The target was the YgiT-type zinc finger protein from Archaea.

Target sequence: MEKCDECKTGTIQNKEVEYILLGKNLGQYPAMVCNSCGQTLYTADVLDQVEAKARKLGIWGLAAKTRIGTSGNALDVKLPKAITNFLKLEKGQEVLIEPVDEKRFQVAIIR

Starting binder: NFHFFDFKSGKGYANLPPKNPIFQEERHMLAKKILRLIEKIKNLSPEEAKELKKELEKLIKEFKALQ

Here is the predicted structure of the unmutated complex.
């Protein structure tokens, strides 16, 4: 377990690292980190702890599968309540919609 | 780029962001399922583990596809 399998040049070291989810710092957790490329590896027990923290903060499972709808001649998508609550969106909020690639678009809040 | 670091010990996987960030939670949950299955298989004979090893190979392929 000494050589990094990703970059083939660094070494794997045990250390405490911050885990960031949706811009929130969930705390520090033990991980194995490559000292060259930064690859970070977690055990299943640590992943359980990260998930538990995220659930406590209300930021786990916010992704929702839904379907494109229509409004007149336009397509629409309804924003799930959990996401609008997380983003603190209100009616009238200005946003920028732009494509990211052939499969994705993003909506950025203008503040 | 992704890999499981040490399947024999049940330790770790690379938690690099996927190319598509919407896969982060799905990759997280799949990684836990894989690591738990590896632990279960370690306690089984080859015959007992046969079907579980097929499932493991399928899950690893799915995990690698979540970029």

All structures and binding outcomes here were computed, and none was measured.

The first variant carried the binder loop mutations G12P and L16V. Gly12 had grazed target Tyr42 and Thr43, and Leu16 had no stable contact. It was predicted to bind more strongly than the starting binder and became the parent sequence. Val16 packed on target Leu47, and binder Phe7 reached target Glu2, Ile12 and Met32. The added hydrophobic packing may have helped, though neither mutation was tested alone.

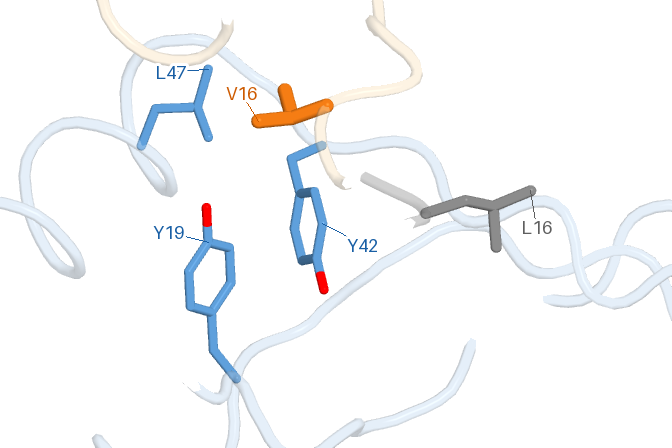
L16V near target Tyr19, Tyr42 and Leu47, with the old binder overlaid on the new pose (old side chain gray, new orange, target residues blue). Throughout, dashed lines are the polar contacts of just the one model drawn; the description keeps to bonds found in a majority of the models.

I38V and K42G changed two first-helix residues that made no lasting target contact. Modelling placed this variant about level with the parent sequence, which was kept. The smaller replacements also stayed clear of the target, probably explaining the tolerance.

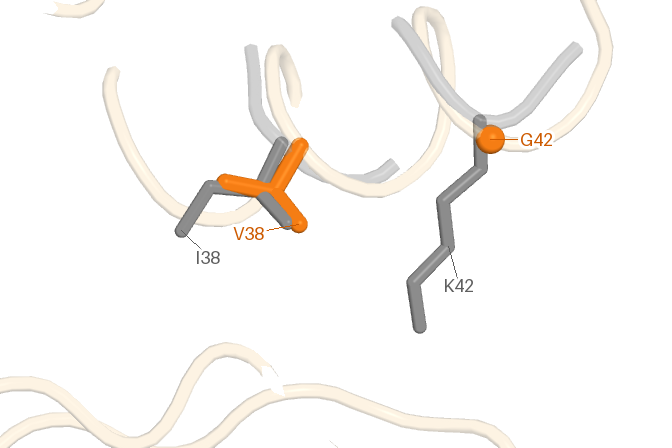
I38V and K42G, with no target residue close enough to draw.

K8F replaced a loop lysine whose backbone hydrogen-bonded to target Glu2, and L35V shortened a first-helix leucine resting on target Thr43 and Ala44. The predicted outcome was a decline. Phe8 packed on target Ile12, Met32 and Leu41, but Val35 reached only Ala44, and hydrogen bonds to target Glu2 and Gln39 disappeared. The new aromatic packing apparently did not cover those losses.

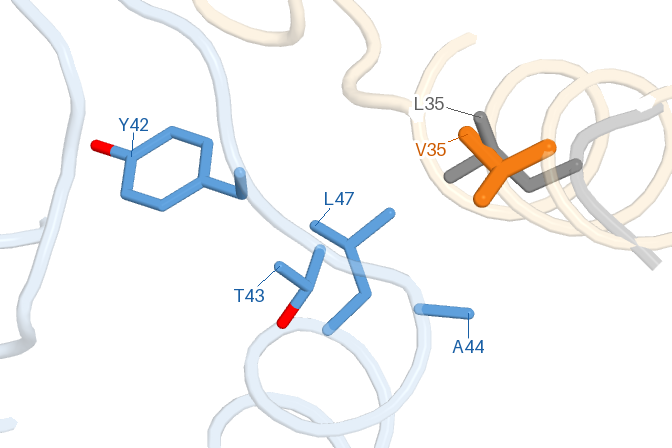
L35V beside target Tyr42, Thr43, Ala44 and Leu47.

F2E, K11N and F23M altered three loop residues, of which only Lys11 had a steady contact, a salt bridge to target Asp45. The combination hurt predicted binding. The pose shifted, Asn11 lay against target Tyr42, and binder Phe7 left target Glu2 and Ile12. Losing the charge pair may have contributed, as may adding a glutamate near an acidic target.

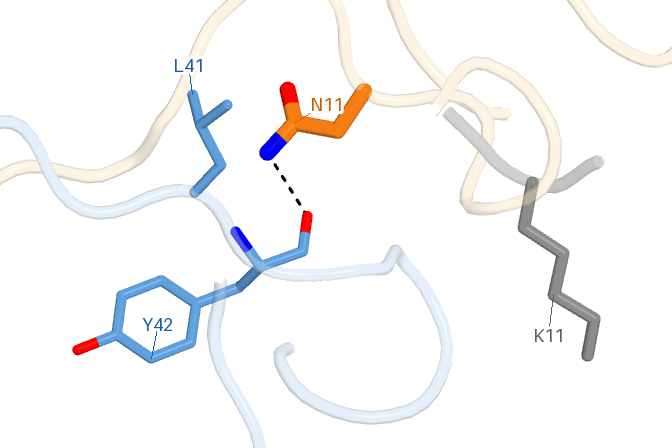
K11N near target Leu41 and Tyr42, with the old binder overlaid on the new pose.

P12G restored the original loop glycine in place of a proline that brushed target Tyr42 and Thr43, while P17N removed a proline packed on Tyr42. Together they appeared to favor binding in the model, giving a new parent sequence. Asn17 made no steady contact, but binder Pro18 settled on target Tyr19 and Tyr42, and binder Glu25 packed on target Gly61. Shedding two rigid prolines may have let the loop fit better.

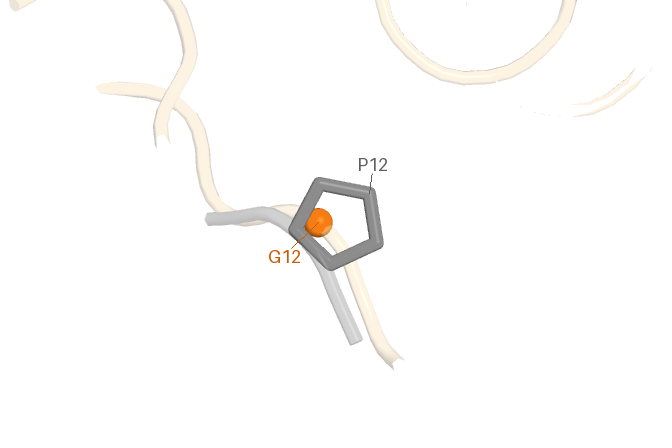
P12G, with no target residue near enough to show.

The next variant combined Y13M, N15Y and P18Q in the loop. Tyr13 had covered target Met32, Leu41, Tyr42 and Thr43; Asn15 had touched Gln39 and Leu41; and Pro18 had rested on Tyr19 and Tyr42. It was predicted to bind more weakly than the parent sequence. Met13 kept the same partners, but Tyr15 lost Leu41, Gln18 lost Tyr42, and binder Val16 left target Leu47, suggesting a looser loop.

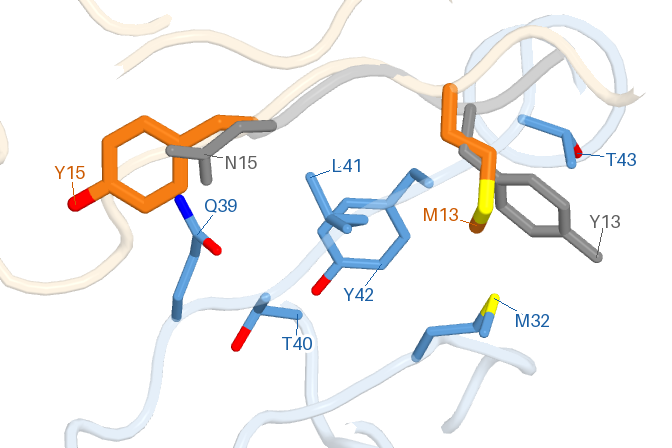
Y13M and N15Y against target Met32, Gln39, Thr40, Leu41, Tyr42 and Thr43.

N15Y was then paired with F4I, at a loop position lacking stable contacts. Modelling placed this variant below the parent sequence. Ile4 stayed unengaged, and Tyr15 lay on target Gln39 and Thr40, again giving up Leu41. A bulky ring probably fitted poorly beside this target strand.

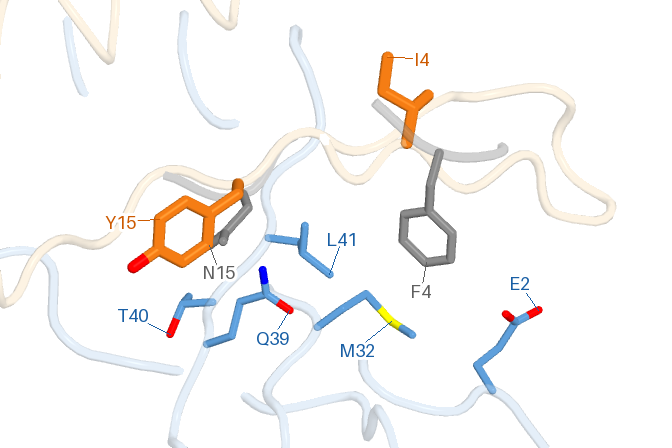
N15Y and F4I near target Glu2, Met32, Gln39, Thr40 and Leu41.

N1F replaced the terminal asparagine, which hydrogen-bonded to target Glu6 and Gln39. E25I replaced a first-helix glutamate that packed on target Trp60 and hydrogen-bonded to the backbone of Gly61, Leu62 and Ala63. Predicted binding declined. Phe1 packed on Glu6 and held Gln39 through its backbone, while Ile25 touched only Trp60. Isoleucine cannot accept hydrogen bonds from backbone amides as a carboxylate can, a likely cost.

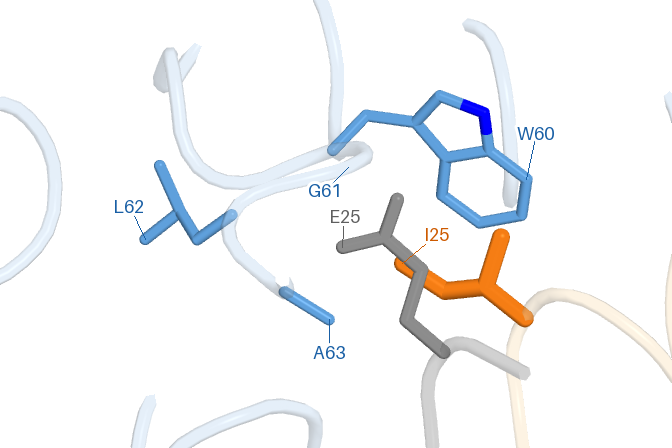
E25I beside target Trp60, Gly61, Leu62 and Ala63.

K11A and A14L changed the loop where Lys11 packed on target Thr43 and Ala14 formed a backbone-to-backbone hydrogen bond with target Tyr42. The pair hurt predicted binding. Leu14 kept that bond, but Ala11 lost contact, and binder Pro18 left target Tyr19 and Tyr42. Either the shorter reach at 11 or the bulk at 14 could have unsettled the loop.

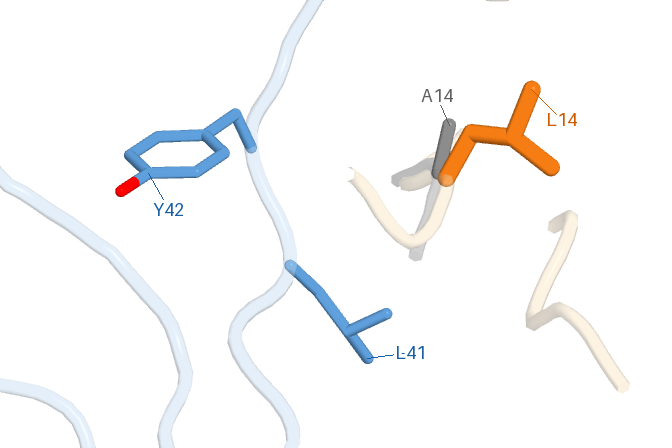
A14L next to target Leu41 and Tyr42.

L35K and R36S replaced first-helix neighbors: Leu35 had packed on target Thr43 and Ala44, and Arg36 had formed a salt bridge with target Asp48. Together they appeared to disfavor binding strongly in the model. No reliable pose emerged, so new contacts could not be read. Putting a charge at a packing site while removing the Asp48 partner plausibly weakened the helix's hold.

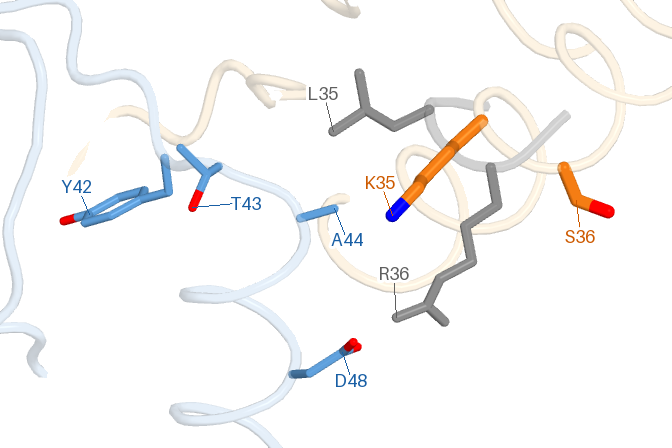
L35K and R36S near target Tyr42, Thr43, Ala44 and Asp48.

Another variant carried F23L, E25R and R36M. Phe23, in the loop, had packed on target Arg104, while Glu25 had held the target backbone around Gly61 and Arg36 had paired with Asp48. It was predicted to bind far more weakly than the parent sequence. Arg25 still packed on target Trp60 and Gly61 but made no hydrogen bonds there, and Leu23 and Met36 only grazed the target. Losing two polar anchors at once was the likely cause.

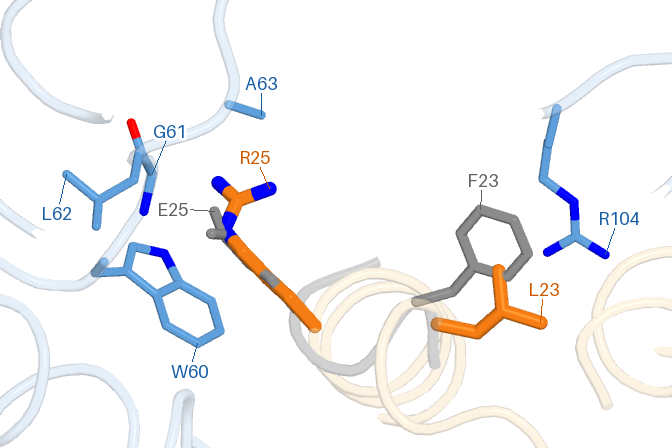
E25R and F23L near target Trp60, Gly61, Leu62, Ala63 and Arg104.

F7L, V16L and L37I were conservative swaps. Of the old residues, only loop Val16 had steady contacts, with target Tyr42 and Leu47. Modelling placed the variant roughly level with the parent sequence, which stayed. Leu16 kept both partners and added a backbone hydrogen bond to target Thr40, while Leu7 and Ile37 stayed unengaged. Either aliphatic residue seemed to serve at 16 in this version of the loop.

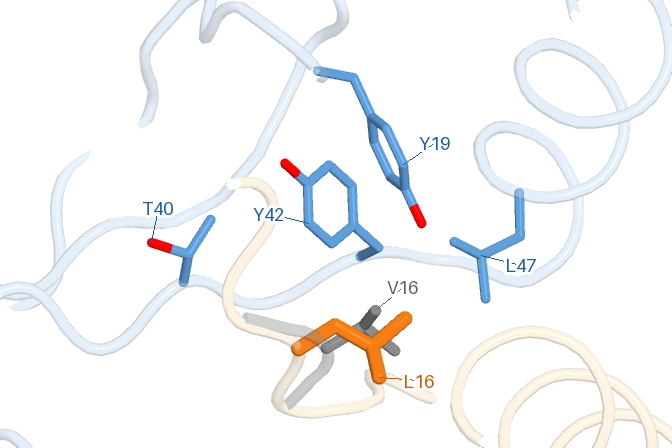
V16L among target Tyr19, Thr40, Tyr42 and Leu47.

N15D, M29Q and R36Y altered the loop contact with target Gln39 and Leu41 and the helix contacts with target Trp60 and Asp48, respectively. Predicted binding was essentially unchanged, and the parent sequence was retained. Asp15 kept Gln39, and Gln29 stayed on Trp60 while hydrogen-bonding to target Glu51. Tyr36 packed on target Ala44 and hydrogen-bonded to Asp48, so a long hydrogen-bond donor may be able to stand in for the salt bridge.

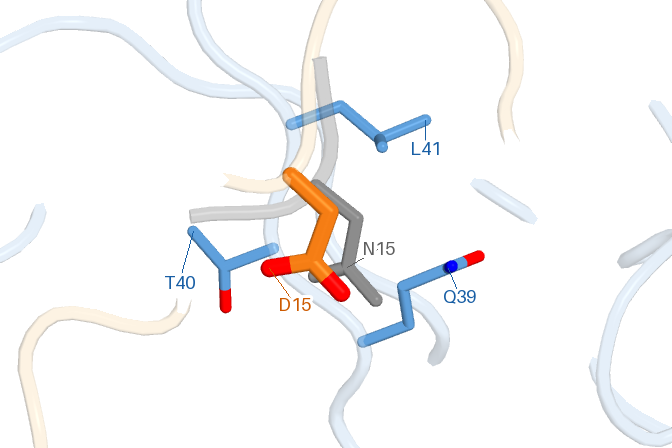
N15D beside target Gln39, Thr40 and Leu41.

N1Y and E25R revisited the residues that hydrogen-bonded to target Glu6 and Gln39 and to the backbone around target Gly61. They hurt predicted binding. Tyr1 kept only a backbone bond to Glu6, and Arg25 again packed without hydrogen bonding. This fitted a need for an acceptor at 25, although that position was never changed alone.

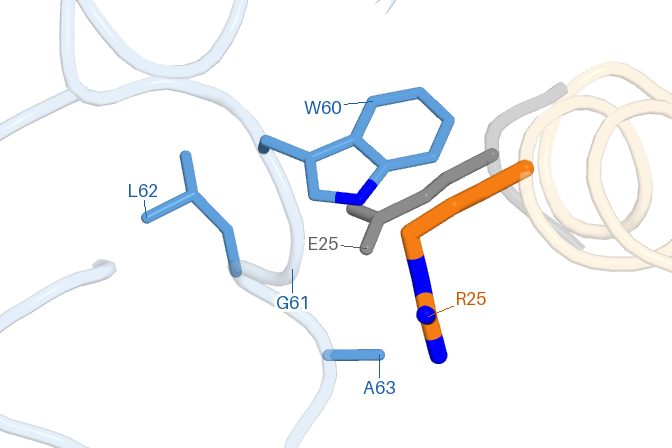
E25R against target Trp60, Gly61, Leu62 and Ala63.

F5P and F23H changed the loop, and E51K the binder's second helix. Only Phe23 had a steady contact, with target Arg104. Together they appeared to favor binding strongly in the model, and this variant became the parent sequence. Pro5 packed on target Met32, while His23 and Lys51 had no stable partners. Binder His3 reached target Glu2, and binder Arg36 added a salt bridge to target Asp45. A stiffer loop and a more positive charge facing the acidic target may both have helped, but their shares could not be separated.

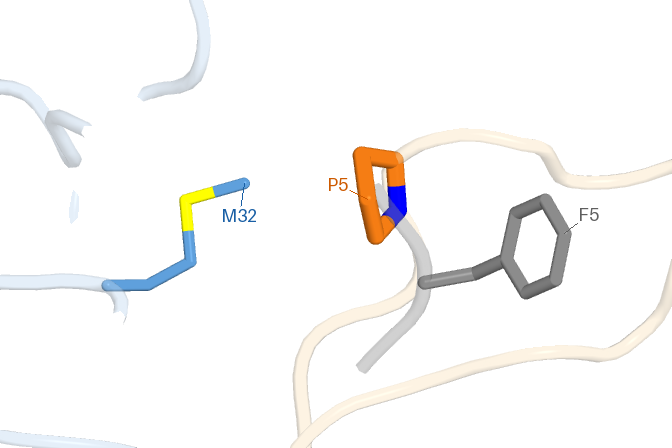
F5P near target Met32, with the old binder overlaid on the new pose.

F2Y, A14E and R36H came next. Phe2 had brushed target Asp5 and Leu41, Ala14 had bonded to the target Tyr42 backbone, and Arg36 had paired with target Asp45 and Asp48. This variant was predicted to bind far more weakly than the parent sequence. Glu14 kept the backbone bond and touched target Leu47, but His36 reached nothing, and binder Asn1 lost its hydrogen bonds. Histidine was probably too short for the aspartates, and Glu14 may have been repelled by the acidic surface.

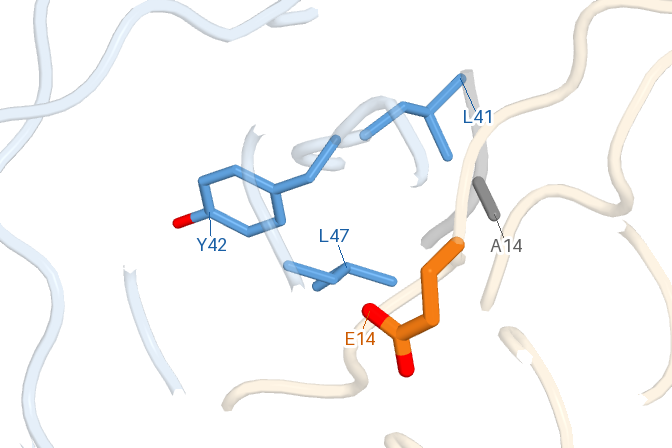
A14E near target Leu41, Tyr42 and Leu47.

F2Y was also combined with Y13L, replacing the loop ring that lay across target Met32, Leu41, Tyr42 and Thr43. Modelling placed this variant far below the parent sequence. Leu13 kept those partners, but Tyr2 had no steady contact, binder Asn1 again lost its hydrogen bonds, and binder Asp6 approached the like-charged target Glu6. The contacts at 13 did not explain the drop, and F2Y may have disturbed the N-terminus in both variants carrying it.

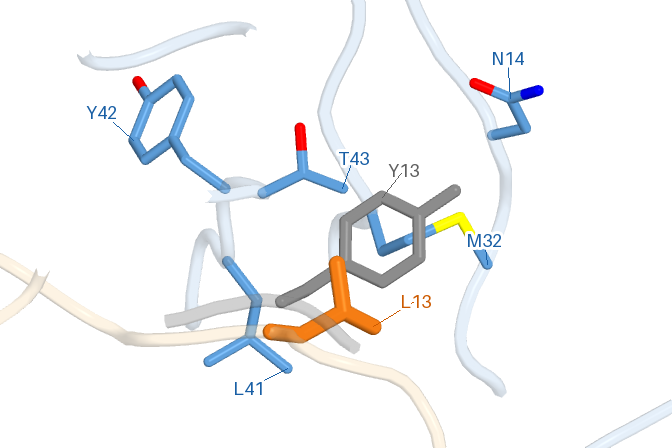
Y13L among target Asn14, Met32, Leu41, Tyr42 and Thr43.

The best design carried L16V, P17N, F5P, F23H and E51K, and was predicted to bind far better than the start, with a confidently modelled interface.

Final binder: NFHFPDFKSGKGYANVNPKNPIHQEERHMLAKKILRLIEKIKNLSPEEAKKLKKELEKLIKEFKALQ

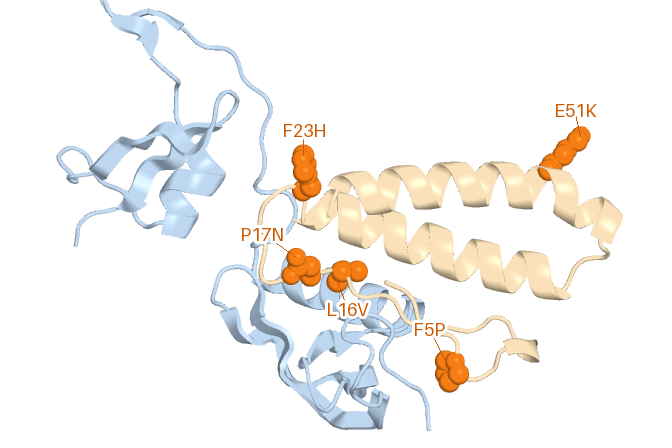
The final complex, with the target pale blue, the binder pale orange and side chains that differ from the start as orange spheres.

The predictions favored a binder that held this target with both a loop and a helix. In the loop, they favored Asn1 bonding to target Glu6 and Gln39, Pro5 and Tyr13 on target Met32, a small Ala14 bonded to the target Tyr42 backbone, a compact polar residue at 15, and valine or leucine at 16 on target Leu47.

In the helix, they favored Glu25 accepting a hydrogen bond from the target Gly61 backbone, Leu35 on target Thr43 and Ala44, and arginine at 36, or possibly tyrosine, reaching target Asp48. Binder His28 against target Leu47, Val50 and Trp60, and binder Lys32 paired with target Asp48 and Glu51, also carried the interface but were never varied.

Since mutations always came in groups, single-position preferences remained inferences. The predictions argued against tyrosine at 2 or 15, replacing Lys11 or Tyr13, larger residues at 14, losing the carboxylate at 25, and side chains at 36 that cannot bond to the target's aspartates.